Mutations in an antibody Fv against NrdH-redoxin from Gammaproteobacteria

Target: MTPTLTVLSRPDCELCEYLGLALQQHLQGRAALVWRDVDEREDWQRRYGLKIPVVLDANGLVVMSGTFDAARLPPALR

Starting Fv (numbered sequentially per chain; H: heavy, L: light, target residues unprefixed): VH: QVQLVQSGAEVKKPGASVKVSCKASGYSLFNYLMHWVRQAPGQRPEWMGWILTDQDVKKYSQKFQDRVNLTRDTSASTVFMELINLRFEDTAIYYCIRLHGNPPWGQGTLVTVSS VL: EIVLTQSPLSLPVTLGQPASISCRSSQDVLNFLGINDLNWFQQRPGQSPRRLIYKASNRASGVPDRFSGSGSGTDFTLRISRVEAEDIGVYYCMQSKNLTLTFGQGTRLEIK

Structure prediction before any mutation:
């Protein structure tokens, strides 16, 4: 079973693309990345709209935001 | 809105160095990639590299990696591009670019390398 | 390195008529999200470039509706539905795949 990380982003977001590239390179398929637009939900827009990219775990908890930090990943994915 | 304001034109001799600043005004630029691109007369723009404005993470084009240094001063919302060991072919307009929003380019800084 | 080839390099157009500019890349510009990282810039005389189109077909904020982008794979087109005098300048395509940039040669649009 492959764990899932959700990446909140926007279409025109270079920092989001940076974080996605860093995650992909580090994870190498050990987790699935699900990309969602932060503007899809009003609660996401309020909480995270100025903080994207934001990475959420399967429970909706923030794993990391802004820049890549492998130490912030769940231990199995570090 | 956000504007990128660059330092003024420079005239340099071959072998010298130049440091161009790019200050963001308006909203905070933390957590952005700032690209640097140059355009020599009559030529297409040429990418030099990028730096994150919030952390010391950067990437250089292979052509410039031995001569360019990108740095930042987050307290002043300013990034810097330094190019060393200047040659005549380094004569160009140097631009900082943020590929988000409008306008994405600074006004440009002409660097002239002349003996 | 991804090479972008524009055509035509010079484009004289009658005011009020449409214009089309082609950009062909040496390889696809799909990023790891499956999105075409292809941009179009306009550089008016004496000014820095401004972005018209991002991700192949999205107009940047403040760009008039007469500008549109299309294409996929390696073939992309910028279209101006009705050329106005302020559209004079040089148009560049630019790819940003993997956050590394390359530009086309530019297309000089002039009113004939």
């Amino acid at each position: 079973m492959t764990p899932t990380l959700t990446v909140l982003s926007r279409p025109d977001c270079e920092l989001c693309e940076y974080l996605g590239l860093a995650l992909q390179q580090h994870l190498q398929g050990r987790a699935a990345l699900v990309w969602r637009d932060v503007d899809e939900r009003e609660d996401w827009q309020r909480r995270y709209g100025l903080k994207i990219p934001v990475v959420l775990d399967a429970n909706g908890l923030v794993v990391m935001s802004g820049t890549f930090d492998a130490a912030r990943l769940p231990p199995a994915l570090r | 809105q956000v504007q990128l304001v660059q330092s003024g034109a420079e005239v340099k001799k071959p072998g010298a160095s130049v440091k161009v600043s790019c200050k963001a005004s308006g909203y905070s630029l933390f957590n952005y990639l700032m690209h640097w691109v140059r355009q020599a007369p009559g030529q297409r723009p040429e990418w030099m590299g990028w730096i994150l404005t919030d952390q010391d993470v950067k990437k250089y084009s292979q052509k410039f990696q031995d001569r360019v240094n990108l740095t930042r001063d987050t307290s002043a919302s300013t990034v810097f591009m330094e190019l060393i060991n200047l040659r005549f072919e380094d004569t160009a307009i140097y631009y900082c670019i943020r590929l988000h929003g409008n306008p994405p380019w600074g006004q440009g800084t002409l660097v002239t390398v002349s003996s | 390195e991804i090479v972008l080839t524009q055509s035509p390099l010079s484009l004289p157009v009658t005011l009020g008529q449409p214009a089309s500019i082609s950009c062909r890349s040496s390889q696809d510009v799909l990023n790891f999200l499956g999105i075409n990282d292809l941009n179009w810039f306009q550089q008016r005389p004496g000014q820095s470039p401004r972005r018209l189109i991002y991700k192949a077909s999205n107009r940047a904020s403040g760009v008039p509706d007469r500008f549109s982008g299309s294409g996929s794979g390696t073939d992309f087109t910028l279209r101006i539905s009705r050329v106005e005098a302020e559209d004079i300048g040089v148009y560049y395509c630019m790819q940003s795949k993997n956050l590394t940039l390359t530009f086309g040669q530019g297309t000089r649009l002039e009113i004939k």

All structures and effects on binding came from computational prediction rather than measurement.

1. According to the structural model, L:p.Phe32Ile increased binding to the target. In CDR-L1, isoleucine kept the phenylalanine's contacts with helix residues Gly20, Leu21 and Gln24 and strand residue Trp35. Nearby, L:Asn31 gained a hydrogen bond to Glu17 and L:Ile35 reached Pro11, suggesting that the smaller side chain let the loop settle closer. This became the running best.

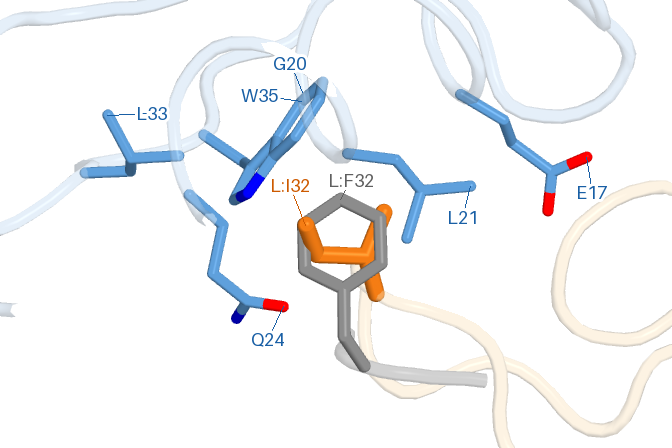
L:p.Phe32Ile beside target Gly20, Leu21, Gln24 and Trp35, with the old side chain gray, the new one orange and target residues blue. Here and below, any dashes link polar atoms that lie close in one sampled model; the text counts only contacts that most of the models share.

2. Next to the running best, H:p.Leu33Ala/H:p.Leu52Trp was predicted to bind far worse. Alanine in CDR-H1 only grazed Glu14, against which leucine had packed. Tryptophan in CDR-H2 left Tyr18 for Leu15, Pro53, Gly66 and Thr67, and H:Val57 also lost Tyr18. The new contacts apparently did not make up for the loosened grip on the helix.

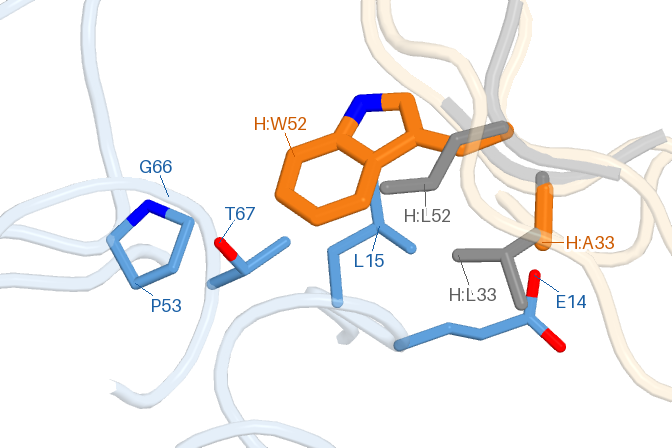
H:p.Leu33Ala/H:p.Leu52Trp near target Glu14, Leu15 and Thr67, with the old binder laid onto the new pose.

3. For H:p.Asn31Phe, predicted affinity was similar to that of the running best. The CDR-H1 asparagine had rested on Leu15, whereas phenylalanine found no stable contact, so that packing seemed dispensable. The mutation was not kept.

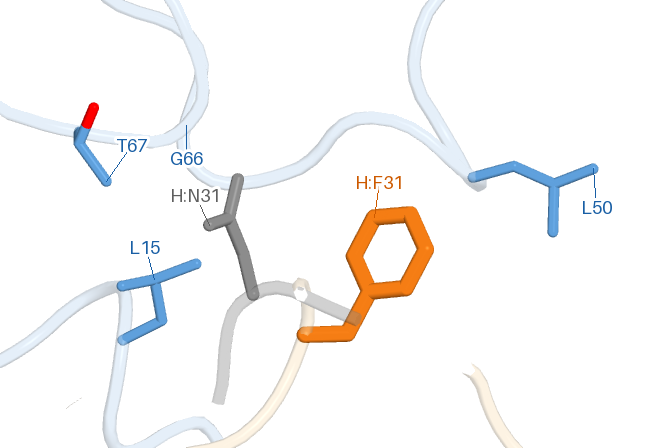
H:p.Asn31Phe with target Leu15 and Thr67.

4. In the model, H:p.His35Lys/L:p.Asn31His greatly decreased binding. Lysine turned the CDR-H1 hydrogen bond to Glu14 into a salt bridge, while the new histidine touched Glu17 without asparagine's hydrogen bond. L:Ile32 came away from Gly20, Leu21 and Gln24, a loss that may have outweighed the added charge pair.

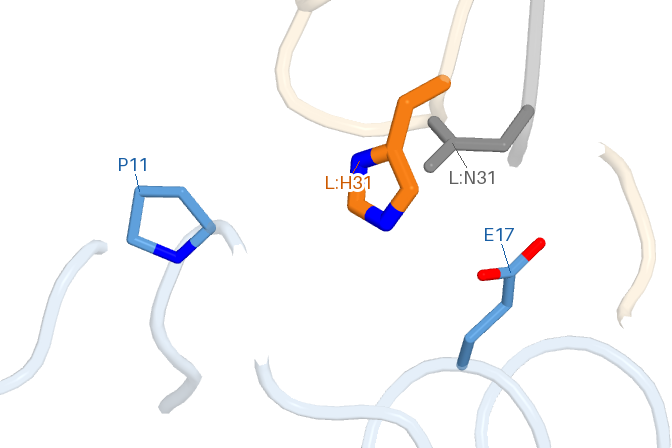
L:p.Asn31His with target Pro11 and Glu17.

5. H:p.Gly101Lys/L:p.Tyr54Ile was predicted to bind about as well as the running best and was not retained. CDR-H3 lost the glycine's backbone hydrogen bond to loop residue Asp12, and the framework isoleucine scarcely reached Asp12, where tyrosine had packed. New contacts from L:Ile32 and L:Asn98 to Glu17 may have compensated.

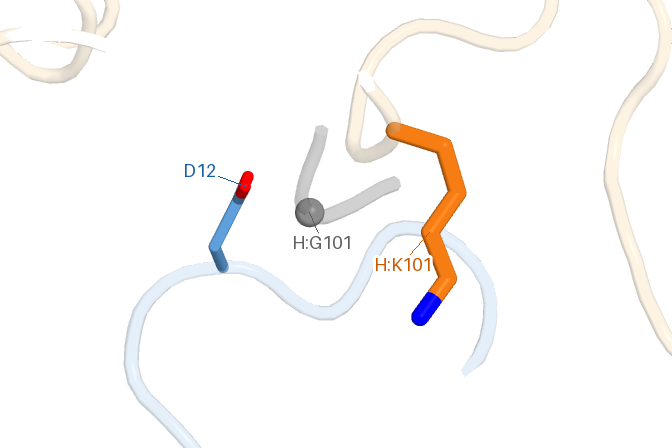
H:p.Gly101Lys with target Asp12.

6. Variant H:p.Leu99Arg/L:p.Ile35Leu/L:p.Asp37Asn had a predicted affinity close to that of the running best. Arginine in CDR-H3 preserved the packing on Glu14 and added salt bridges to Glu14 and Glu17. Asparagine replaced a like-charge approach to Glu17 with a hydrogen bond, and leucine stayed on Pro11. The contacts did not explain why better charge matching brought no gain, and the mutations were dropped.

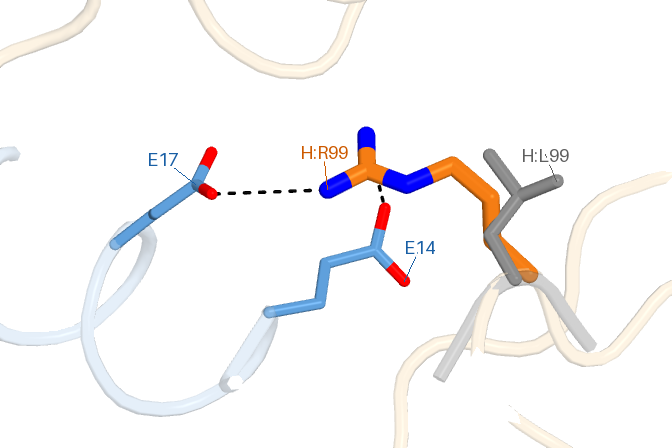
H:p.Leu99Arg with target Glu14 and Glu17.

7. According to the model, H:p.Leu52Phe/H:p.Leu99Tyr decreased binding. Phenylalanine kept Tyr18 and added Leu15, while tyrosine added a hydrogen bond to the existing packing on Glu14. These contacts offered no explanation, although the rings may have been awkward to accommodate.

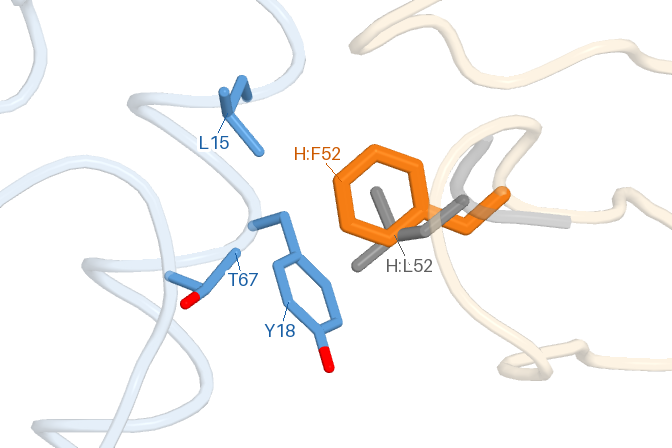
H:p.Leu52Phe with target Leu15, Tyr18 and Thr67.

8. Compared with the running best, H:p.Val57Ile/L:p.Leu33Met was predicted to bind better, and it took over. The longer CDR-H2 isoleucine stayed on Tyr18, and the flexible CDR-L1 methionine kept Trp35 but left Glu17. Glu17 gained packing from L:Ile32 and exchanged its hydrogen bond with L:Asn31 for one with the L:Asn98 backbone. A subtly better hydrophobic fit was plausible, but neither mutation was tested alone.

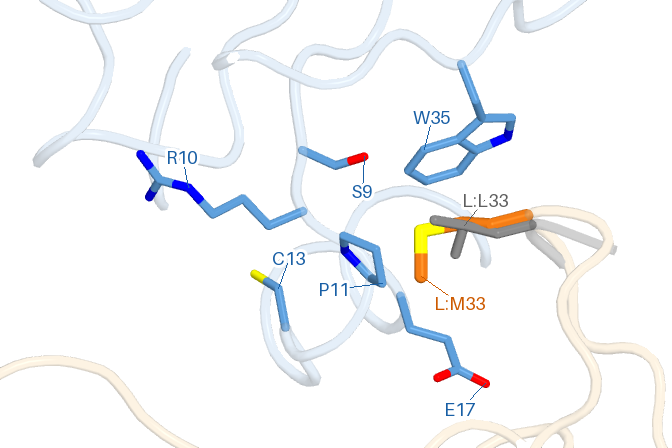
L:p.Leu33Met with target Pro11, Glu17 and Trp35.

9. With H:p.Ile57Leu/L:p.Leu99Phe, predicted affinity was far lower than for the running best. The new leucine still met Tyr18, and phenylalanine in CDR-L3 touched Glu14, Glu17, Tyr18 and Leu21 as its predecessor had. The neighboring L:Asn98 lost its backbone hydrogen bond to Glu17, perhaps because the ring crowded the helix.

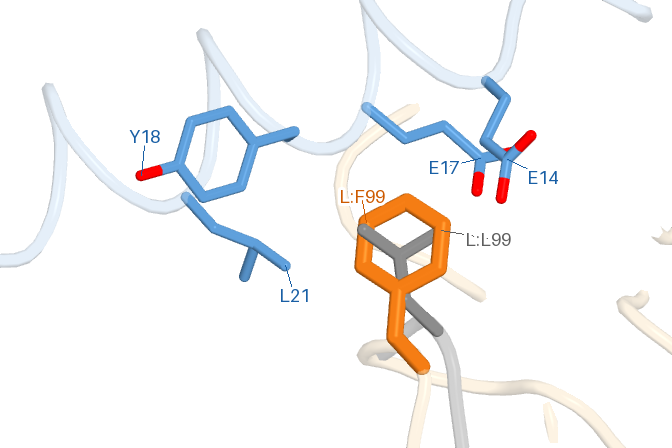
L:p.Leu99Phe with target Glu14, Glu17, Tyr18 and Leu21.

10. The model indicated that H:p.Leu33Phe/L:p.Asp37Ala increased binding, and both mutations were carried forward. Leucine had reached only Glu14, but phenylalanine spanned Glu14, Leu15 and Tyr18. Alanine made no lasting contact and removed a negative charge beside Glu17. Broader packing, less repulsion or both could have helped, even though H:Ile57 left Tyr18 and L:Leu99 left Leu21.

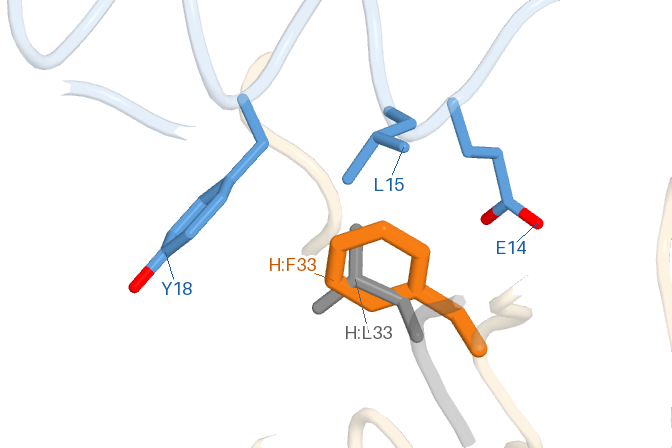
H:p.Leu33Phe with target Glu14, Leu15 and Tyr18.

11. H:p.Leu52His/L:p.Lys55Arg/L:p.Thr100Ile was predicted to bind better than the running best and replaced it. Arginine in CDR-L2 retained lysine's packing on Pro11 and added a salt bridge to Asp12, a possible source of the gain. Histidine gave up most of leucine's contact with Leu15 and Tyr18, but H:Ile57 returned to Tyr18 and H:Gln55 hydrogen-bonded to Thr67. Neither residue at L:100 engaged the target steadily.

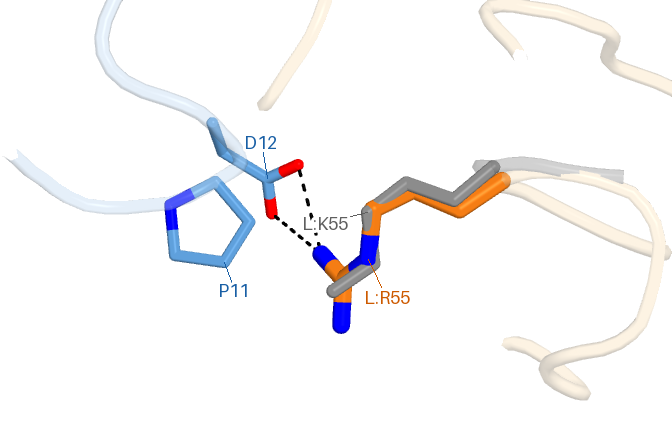
L:p.Lys55Arg with target Pro11 and Asp12.

12. Predicted affinity for H:p.Phe33Tyr/H:p.Gln55Tyr/L:p.Arg55Lys fell far below that of the running best. H:Tyr33 kept the phenylalanine's partners, though its hydroxyl may have suited them poorly. H:Tyr55 packed on Thr67 but lost glutamine's hydrogen bond and its contact with Leu15, and lysine gave up the Asp12 salt bridge. Any of these could have contributed.

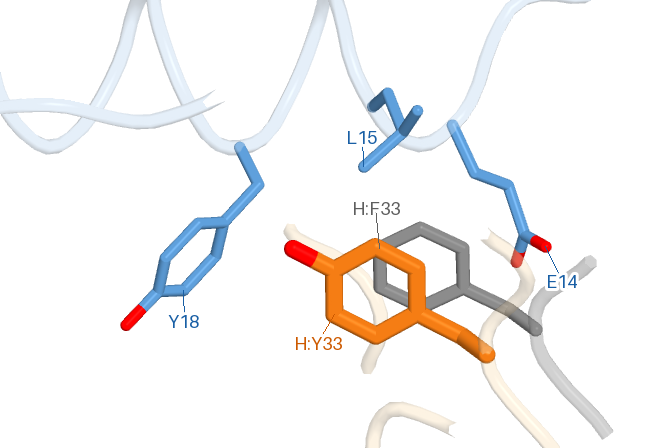
H:p.Phe33Tyr with target Glu14, Leu15 and Tyr18.

13. According to the model, H:p.Phe33Gly/L:p.Ile32Thr decreased binding. Glycine offered a backbone hydrogen bond to Glu14 in place of the ring's packing. Threonine kept Leu21 and a backbone hydrogen bond to Trp35, but lost isoleucine's packing on Glu17, Gly20, Gln24 and Trp35. Both mutations removed nonpolar surface, the likely cost.

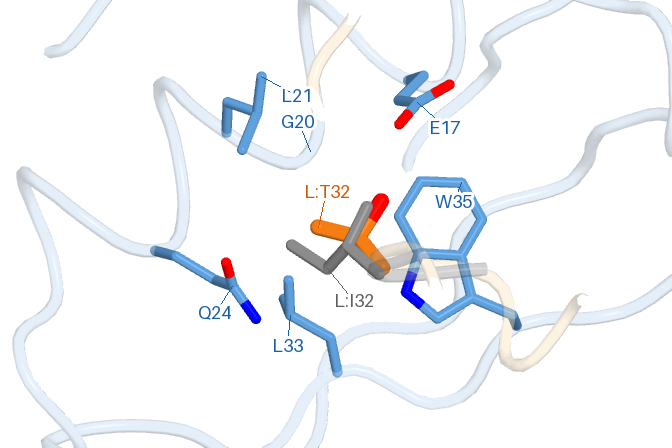
L:p.Ile32Thr with target Glu17, Gly20, Leu21, Gln24 and Trp35.

14. Next to the running best, H:p.Asn31Leu/H:p.Phe33Tyr/L:p.Ile35Leu was expected to bind far worse. The leucines changed little, with H:31 still brushing Leu15 and L:35 still on Pro11. Tyrosine held Leu15 and Tyr18 but lost Glu14, as did the hydrogen bond from H:His35. Together with mutant 12, this cast suspicion on the hydroxyl without isolating it.

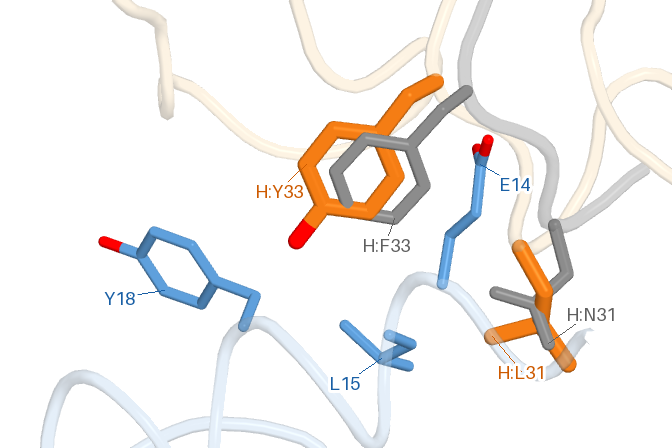
H:p.Asn31Leu/H:p.Phe33Tyr with target Glu14, Leu15 and Tyr18.

15. Variant L:p.Asn98Leu/L:p.Leu99Tyr had far lower predicted affinity than the running best. L:Leu98 preserved the backbone hydrogen bond to Glu17 and the packing on Leu21. Tyrosine kept Glu17 but lost Glu14 and Tyr18, and L:Ile32 lost Leu21 and its hydrogen bond to Trp35. As in mutant 9, a ring at L:99 seemed to disturb the fit.

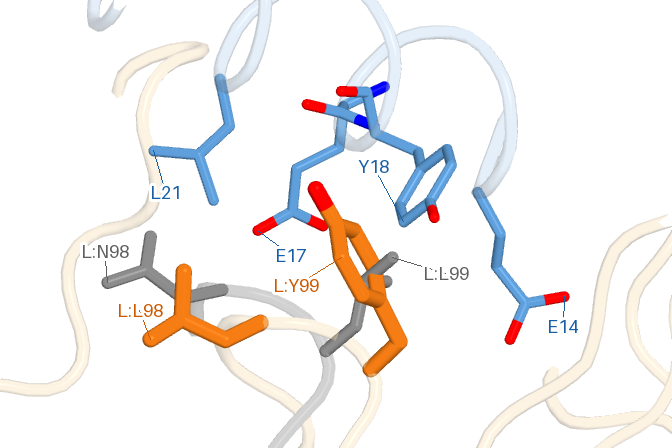
L:p.Asn98Leu/L:p.Leu99Tyr with target Glu14, Glu17, Tyr18 and Leu21.

16. In the model, H:p.Phe33Trp/L:p.Leu99Tyr greatly decreased binding. The original residues had both packed on Glu14 and Tyr18, so enlarging them together may have overfilled that region. The mutant could not be placed reliably, leaving its contacts uncertain.

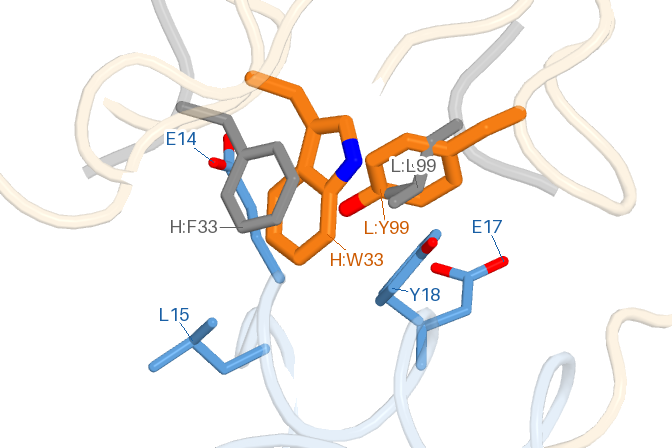
H:p.Phe33Trp/L:p.Leu99Tyr with target Glu14, Leu15, Glu17 and Tyr18.

17. H:p.Phe33Trp alone was predicted to bind far worse than the running best. Tryptophan touched Glu14, Leu15 and Tyr18 just as phenylalanine had, but H:Gln55 lost its hydrogen bond to Thr67. The larger ring presumably fitted less well despite reaching the same partners.

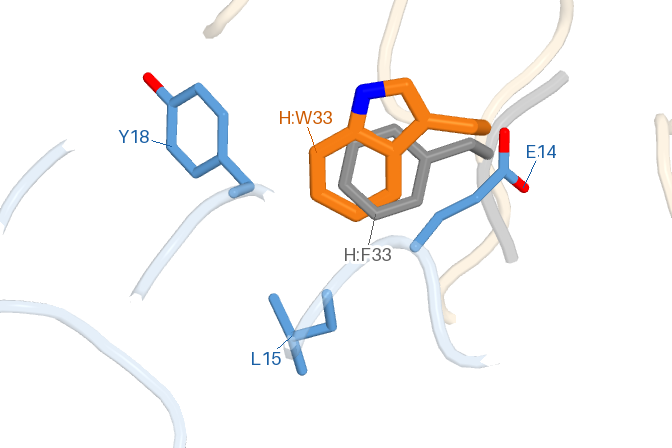
H:p.Phe33Trp with target Glu14, Leu15 and Tyr18.

The best design overall was mutant 11, carrying H:p.Leu33Phe/H:p.Leu52His/H:p.Val57Ile/L:p.Phe32Ile/L:p.Leu33Met/L:p.Asp37Ala/L:p.Lys55Arg/L:p.Thr100Ile. It was predicted to bind far better than the starting Fv, with a confidently modelled interface.

Final sequence: VH: QVQLVQSGAEVKKPGASVKVSCKASGYSLFNYFMHWVRQAPGQRPEWMGWIHTDQDIKKYSQKFQDRVNLTRDTSASTVFMELINLRFEDTAIYYCIRLHGNPPWGQGTLVTVSS VL: EIVLTQSPLSLPVTLGQPASISCRSSQDVLNIMGINALNWFQQRPGQSPRRLIYRASNRASGVPDRFSGSGSGTDFTLRISRVEAEDIGVYYCMQSKNLILTFGQGTRLEIK

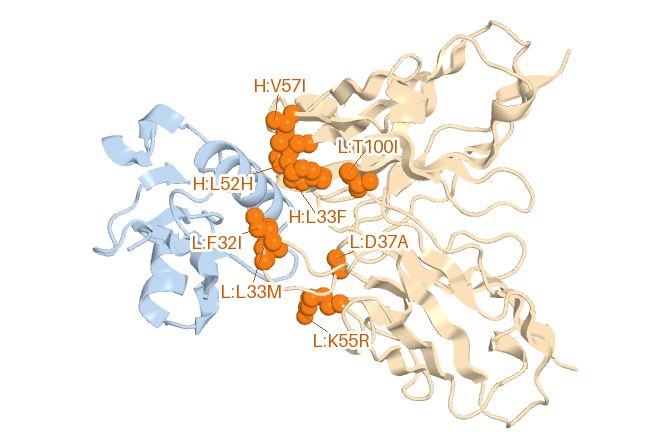
The final complex, with the target pale blue, the binder pale orange and side chains that differ from the start as orange spheres.

The predictions favored closely sized nonpolar side chains along the target's helix from Glu14 to Gln24. H:Phe33 covered Glu14, Leu15 and Tyr18, with H:Trp50 and H:Ile57 also on Tyr18 and H:Leu99 on Glu14. L:Leu99 lay against Glu14, Glu17 and Tyr18, while L:Ile32 and L:Met33 bridged the helix and Trp35. The favored polar contacts were H:His35 to Glu14, H:Gln55 to Thr67, the L:Asn98 backbone to Glu17 and L:Arg55 to Asp12, with an uncharged L:37 near Glu17.

The predictions disfavored tryptophan at H:33 and preferred isoleucine to phenylalanine at L:32, each shown by a single mutation. Judging only from combined mutations, they also argued against tyrosine or very small residues at H:33, threonine at L:32, and phenylalanine, tyrosine or tryptophan where tried at H:52, H:99 and L:99. Mutants that added salt bridges to Glu14 brought no predicted gain, so shape appeared to matter more there than charge.